The target is a Knr4/Smi1-like domain-containing protein from Burkholderia.

Target sequence: MSIQFKRLGMSEAEIDQEERDSKRRFKASRRSEMIAVYHAPLPSAAELDQLEHQIGASLPLEYRQFLEAFNGGEPSGNLLWSGDREKVVNYLFSSTAPRSSTFSIMKNMEIYRKRFPSELICIGSAGGGDLILLSVKRDKVGGVYYWSHGLESESDGSGYWDNVELVSDSLSHFFDMLHD

Starting binder: SRRALRLLERQARRFRRQMAKAPSIDEAEKLADPAMFEFRRVAKRAGLPTSAARTVFEEIVRDGFRARGLS

The two are predicted to dock like this:
Amino acid sequence: MSIQFKRLGMSEAEIDQEERDSKRRFKASRRSEMIAVYHAPLPSAAELDQLEHQIGASLPLEYRQFLEAFNGGEPSGNLLWSGDREKVVNYLFSSTAPRSSTFSIMKNMEIYRKRFPSELICIGSAGGGDLILLSVKRDKVGGVYYWSHGLESESDGSGYWDNVELVSDSLSHFFDMLHD
Amino acid sequence: SRRALRLLERQARRFRRQMAKAPSIDEAEKLADPAMFEFRRVAKRAGLPTSAARTVFEEIVRDGFRARGLS
């Protein structure tokens, strides 16, 4: 079955509906940000080339194709069996979401700078503050990794791999593993 | 479904712990964005309105900020 991705952010109608239902308004800056994320365009080739320059590596082909087609999103199947436990995939980040937004690839790269191996980049949010990472370096280019927030070692730099688990050799296989 | 509700409970417990352990209010805020969408998604799967998930989410965030400001 082909996996699908729901657009990130919230439409104005979604926000209005949730404000009505909860009888609470979103803060104006949050409303603006979510609407801007919802309207983020698909990236141009030039924008993806710029992303590669910012990262300092080429994007694996399947990931570049994913960004061109979907530009992030909430996967239709979001559960993953890897190792001896079930994991939750929350959403994949956008290449063109506003740079200040936590839906942005580069914002998350900034937030988590030096907290995972340098050959990996952030591509998604997983359950409970965990991350989905992608290898952009030679040894496992295109490999998909799970980063466990709760298992992070003290920041002396020696334990970057202690909380990181390979879950798939490729992005397409990773998507095939996702189920509801 | 029962599976989706168990996932919500597990994620809520995990998120409460992470809010409590965050080194600053700023770090706690950065954890909150992805959690909101996680709760909204689980609520939809359980047949609950996403506004209910937002209410639970906001309560956890508020409690976490309050505890941090008091400690």
């Amino acid at each position: 079955m082909s996996i699908q991705f729901k657009r990130l952010g919230m439409s104005e109608a979604e926000i209005d509906q949730e404000e009505r239902d909860s009888k609470r308004r979103f803060k104006a800056s949050r409303r603006s940000e979510m609407i801007a994320v919802y309207h983020a365009p698909l990236p141009s080739a030039a924008e993806l080339d710029q992303l590669e320059h910012q990262i300092g590596a080429s994007l694996p082909l399947e990931y570049r194709q994913f960004l061109e087609a979907f530009n992030g999103g909430e996967p239709s199947g979001n559960l993953l069996w890897s190792g001896d436990r079930e994991k939750v995939v929350n959403y994949l980040f956008s290449s063109t979401a506003p740079r200040s937004s936590t839906f942005s690839i580069m914002k998350n790269m900034e937030i988590y700078r030096k907290r995972f191996p340098s050959e990996l980049i952030c591509i998604g949010s997983a359950g409970g503050g965990d991350l989905i990472l992608l290898s952009v370096k030679r040894d496992k280019v295109g490999g998909v990794y799970y980063w466990s927030h709760g298992l992070e070692s003290e920041s002396d730099g020696s334990g970057y791999w202690d909380n990181v688990e390979l879950v798939s050799d490729s992005l397409s296989h990773f998507f095939d593993m996702l189920h509801d | 479904s029962r599976r989706a509700l168990r996932l919500l409970e597990r994620q809520a417990r995990r998120f409460r712990r992470q809010m409590a352990k965050a080194p600053s209010i700023d770090e706690a805020e950065k954890l909150a964005d992805p959690a909101m969408f996680e709760f909204r998604r689980v609520a939809k799967r359980a047949g609950l309105p996403t506004s209910a998930a937002r209410t639970v989410f906001e309560e956890i965030v508020r409690d976490g900020f309050r505890a941090r400001g008091l400690s």

Nothing here is measured: all structures and effects on binding are computed predictions.

## Design 1

Problem: What does F15Y, in helix 1 of the starting binder, do?

Solution: It is predicted to strengthen binding greatly, and this design becomes the parent. F15 has no stable target contact, whereas Y15 lies against target G128 and G129 and hydrogen-bonds to the G129 backbone. Glycines leave the backbone exposed, which probably suits a flat ring with a polar tip.

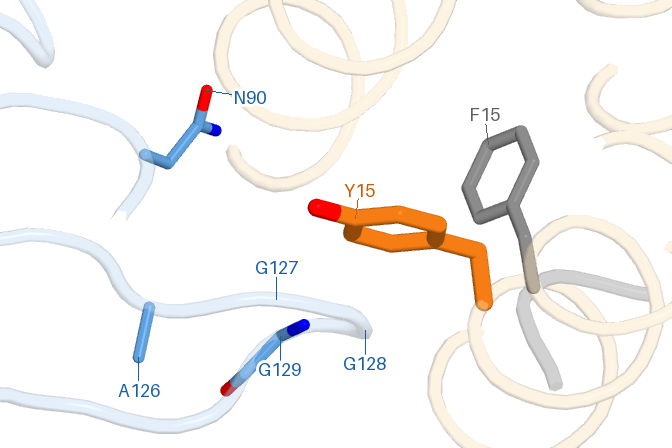
F15Y beside target G127, G128 and G129, with the old side chain gray, the new one orange and target residues blue. Throughout, dashed lines are the polar contacts of just the one model drawn; the discussion ignores those that don't recur across predictions.

## Design 2

Problem: How does the parent respond to L31M in helix 2 and E58Q in helix 3?

Solution: The pair is predicted to be neutral and is not kept. Either residue at 31 only grazes the target around Y112. Q58 replaces a salt bridge to target R24 with a hydrogen bond, suggesting that the charge is dispensable.

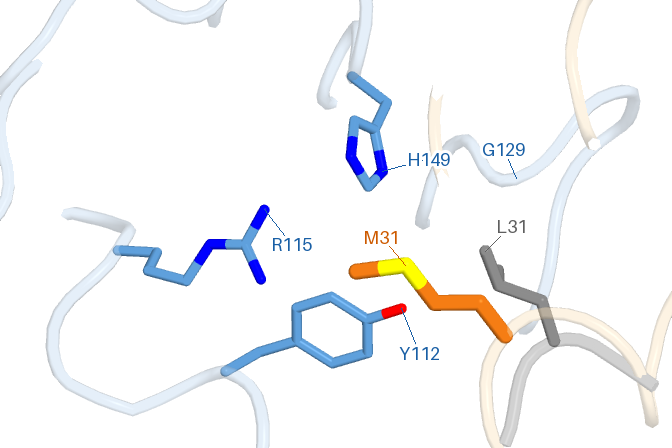
L31M near target Y112, R115 and H149.

## Design 3

Problem: What follows from M36D in helix 2?

Solution: Predicted binding is far weaker, so the parent stands. M36 rests against target R30, while D36 forms a salt bridge with it. Neighboring binder F37 also loses contact with target M34. The new charge pair may not repay the lost packing and the cost of stripping water from aspartate.

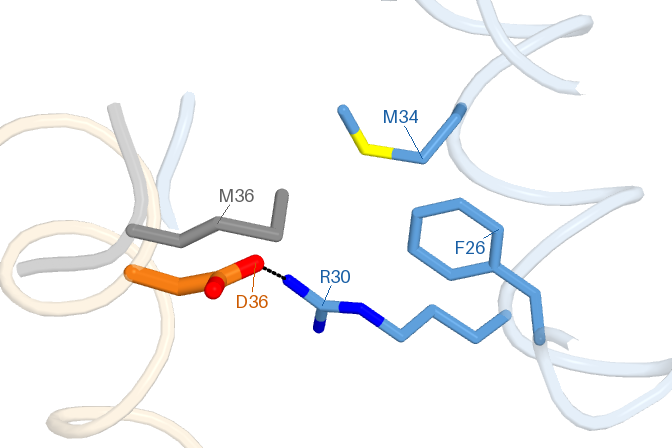
M36D among target F26, R30 and M34.

## Design 4

Problem: Helix 3 receives T50L and E58D. What is the effect?

Solution: The swaps are predicted to be tolerated, leaving the parent in place. Position 50 trades a hydrogen bond to target E18 for packing against it, and the shorter D58 still makes the salt bridge to target R24.

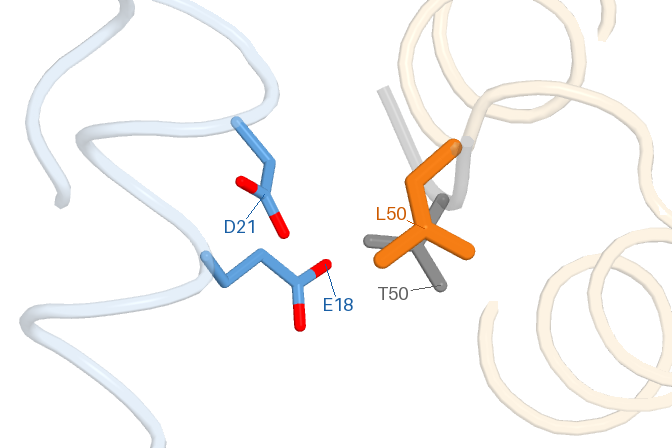
T50L next to target E18 and D21.

## Design 5

Problem: How do Q18R in helix 1 and R40K in helix 2 fare?

Solution: They bring a large predicted loss and are dropped. R18 keeps glutamine's hydrogen bond to the target G128 backbone but loses the one to H149. K40 keeps the salt bridge to target E18 without arginine's packing. Binder R45 also loses its links to target S76 and D180. Neither swap can be blamed alone.

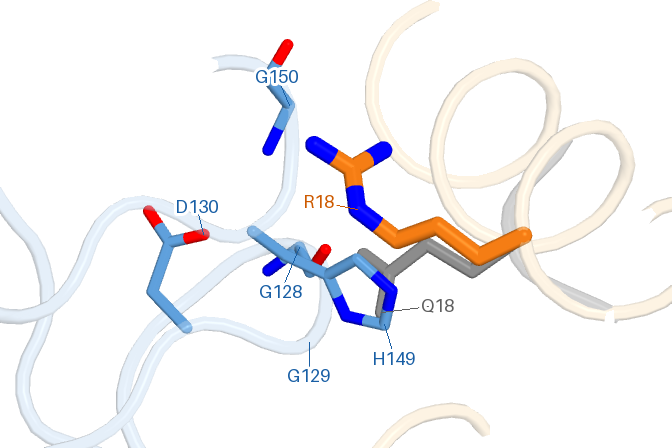
Q18R near target G128, G129 and H149.

## Design 6

Problem: What happens with P23H, in the loop after helix 1, and R54Y in helix 3?

Solution: Together they are predicted to be beneficial, giving a new parent. H23 reaches target R115, where proline had no lasting contact. R54 hydrogen-bonds to target S22 but sits near the positive R24; Y54 instead packs against target E18, S22 and R24 and hydrogen-bonds to E18. Added packing and reduced repulsion may both contribute.

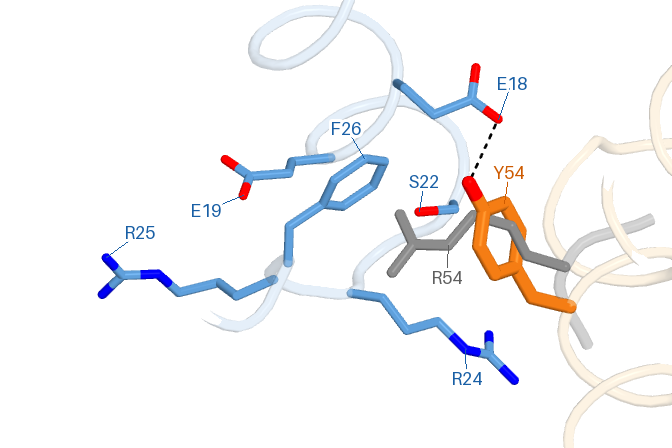
R54Y with target E18, S22, R24 and F26.

## Design 7

Problem: What comes of Y15F in helix 1 combined with T50L in helix 3?

Solution: The combination is predicted to weaken binding sharply and is discarded. F15 loses tyrosine's packing and backbone hydrogen bonds at target G128 and G129. L50 keeps threonine's contacts with target D21 and S22 and adds E18. Given designs 1 and 4, losing the tyrosine is the likely cause.

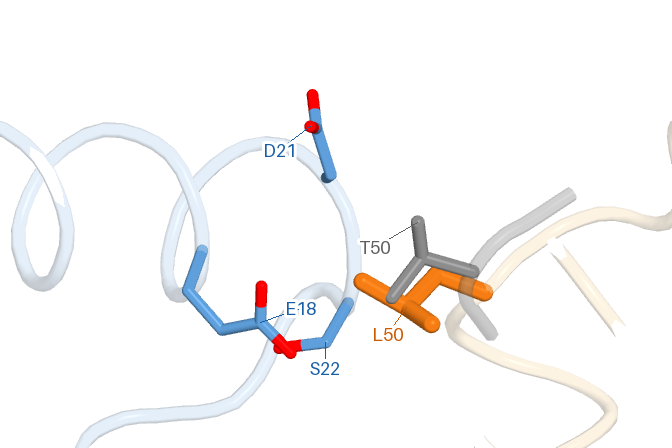
T50L beside target E18, D21 and S22.

## Design 8

Problem: How does E27S, early in helix 2, affect the design?

Solution: It is predicted to be deleterious, so E27 stays. Glutamate touches target I111, forms a salt bridge with R115 and hydrogen-bonds to H149. Serine holds none of these contacts, presumably because it is short and uncharged.

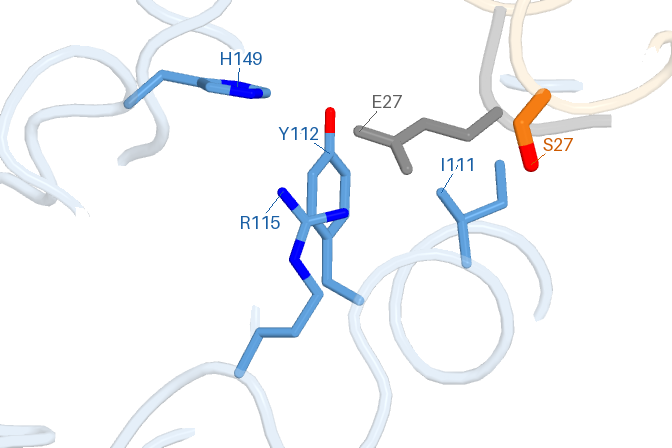
E27S facing target I111, R115 and H149.

## Design 9

Problem: What results from Q18A in helix 1 and P34F in helix 2?

Solution: Predicted binding is stronger, and both swaps enter the parent. A18 still touches target H149. P34 only brushes the target, but F34 nestles against its Y91, F93, S125 and L131. Filling this largely hydrophobic patch is a plausible explanation, though neither swap is tested alone.

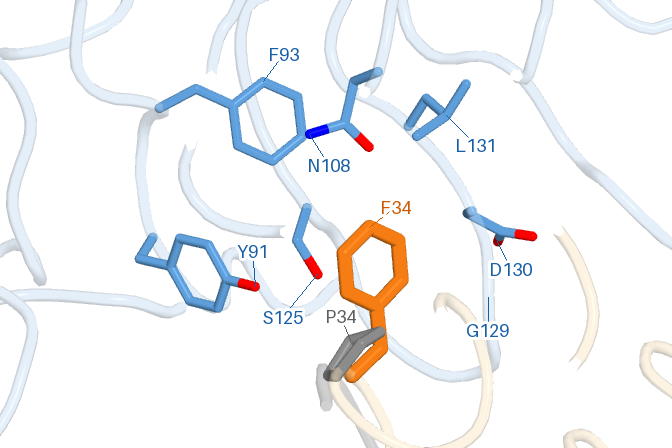
P34F among target Y91, F93, S125 and L131.

## Design 10

Problem: R14T in helix 1 joins D33S and R40H in helix 2. What is the outcome?

Solution: The trio is predicted to be damaging and is not adopted. Each new residue still touches the target, but three salt bridges disappear: binder R14 to target D130, binder D33 to target R30, and binder R40 to target E18. Lost charge pairing probably matters, although the shares cannot be separated.

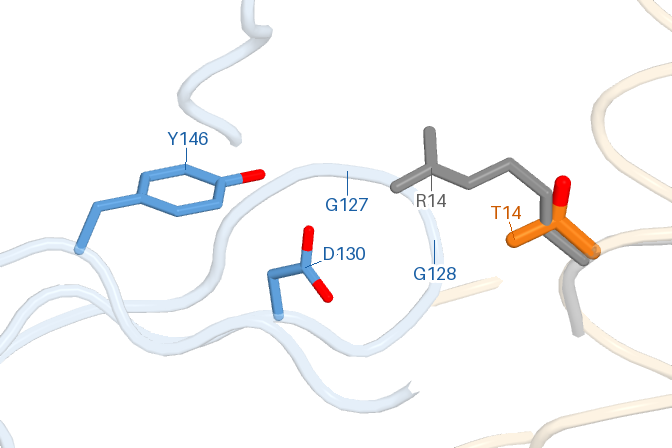
R14T near target G127, G128 and D130.

## Design 11

Problem: What does K21R, late in helix 1, do?

Solution: Predicted binding is essentially unchanged, and the parent keeps K21. Lysine skims target H149 and G150, while arginine hydrogen-bonds to the G150 backbone. That bond may do little more than replace one to water.

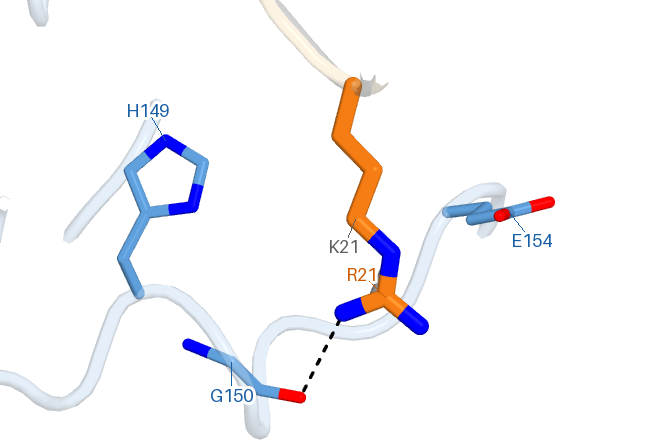
K21R beside target H149 and G150.

## Design 12

Problem: How does helix 2 take F34L and R41S?

Solution: The pair is predicted to be neutral, so the parent remains. L34 keeps contact with target Y91 and S125, losing F93 and L131 but gaining N90. S41 hydrogen-bonds to target E74 in place of arginine's V89 and N90. A smaller hydrophobic residue apparently suffices at 34, at least in this pairing.

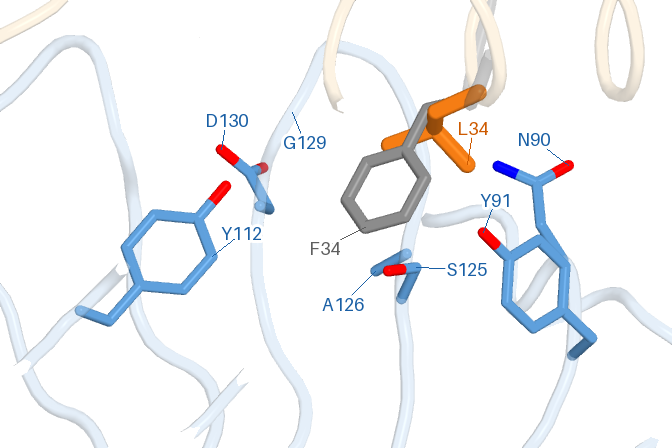
F34L with target N90, Y91 and S125.

## Design 13

Problem: What is the effect of K30L, F37Y and R41Q, all in helix 2?

Solution: They are predicted to be tolerated but are not carried forward. L30 gives up lysine's hydrogen bond to target N108 and extends its packing to Y112. Y37 and Q41 both leave target N90 and hydrogen-bond to E74. These exchanges may roughly cancel.

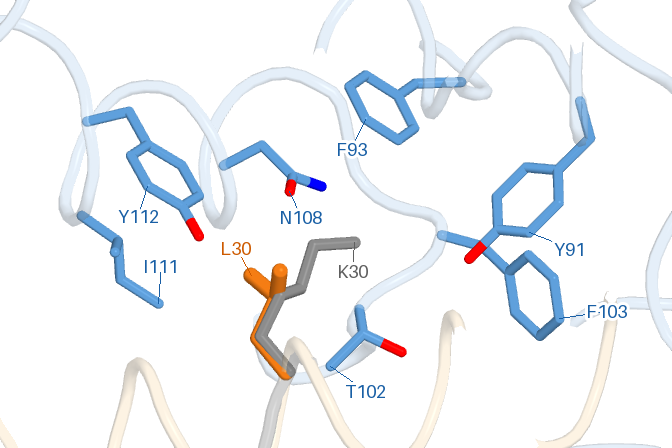
K30L near target T102, N108, I111 and Y112.

## Design 14

Problem: How do K30Q and R40Y in helix 2 compare with the parent?

Solution: There is no clear predicted gain or loss, and the parent is retained. Like lysine, Q30 touches target T102 and I111 and hydrogen-bonds to N108. Y40 preserves packing against target E18, with a hydrogen bond replacing the salt bridge, so position 40 seems not to require a charge.

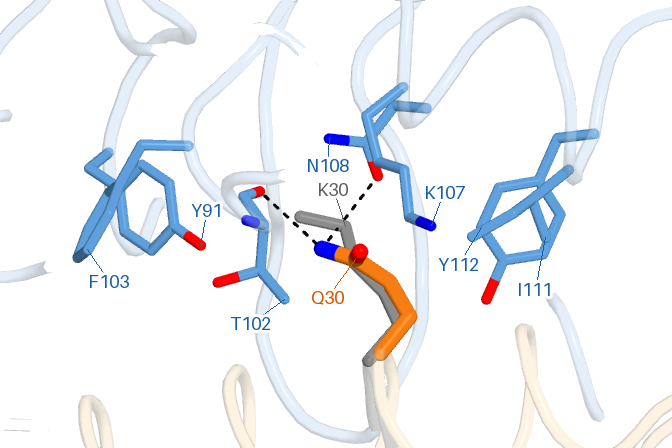
K30Q beside target T102, N108 and I111.

## Design 15

Problem: What happens when K30L and V42L in helix 2 accompany T50L in helix 3?

Solution: The set is predicted to be advantageous and is kept. L30 adds packing against target Y112 while losing the N108 hydrogen bond, and L50 adds target E18. Neither valine nor leucine at 42 makes a persistent target contact. Elsewhere, binder L7 gains contact with target V88. Since K30L and T50L each appear in neutral designs, the contacts do not single out a cause.

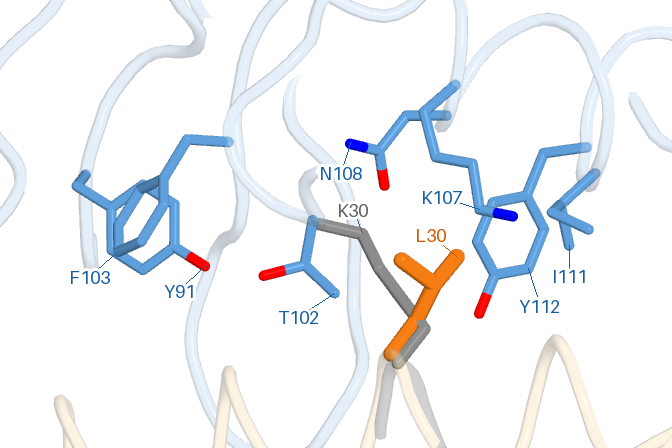
K30L among target T102, N108, I111 and Y112.

## What the predictions favor

Design 15 is the best overall, with predicted binding far stronger than at the start and a confidently modelled interface. It carries F15Y, Q18A, P23H, K30L, P34F, V42L, T50L and R54Y.

Final binder: SRRALRLLERQARRYRRAMAKAHSIDEAELLADFAMFEFRRLAKRAGLPLSAAYTVFEEIVRDGFRARGLS

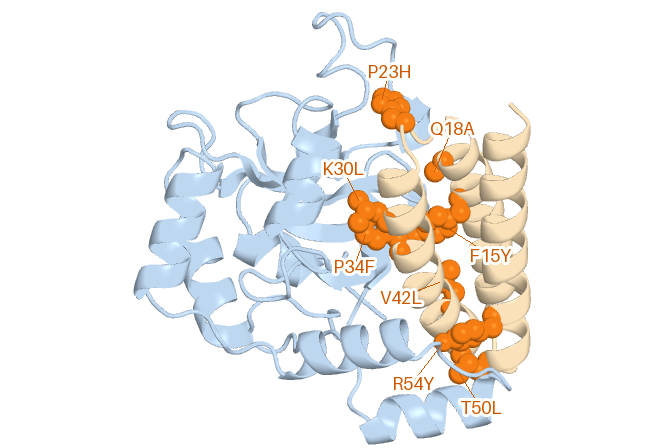
The final complex, with the target pale blue, the binder pale orange and side chains that differ from the start as orange spheres.

The clearest preferences come from single swaps. The predictions favor tyrosine at binder position 15, against target G128 and G129; its packing persists in the final model even though its backbone hydrogen bonds do not. They also favor glutamate at 27, reaching target R115 and H149, and methionine over aspartate at 36.

Combined swaps give less certain support to a hydrophobic residue at 34 by target Y91, tyrosine at 54 along target E18 to F26, alanine at 18, histidine at 23, and leucines at 30, 42 and 50. They also favor keeping binder R14 and D33 paired with target D130 and R30. Binder positions 21, 31, 41 and 58 appear more forgiving.

The swaps to avoid, by these predictions, are Y15F, E27S and M36D, along with Q18R paired with R40K and the joint removal of the salt bridges at 14, 33 and 40.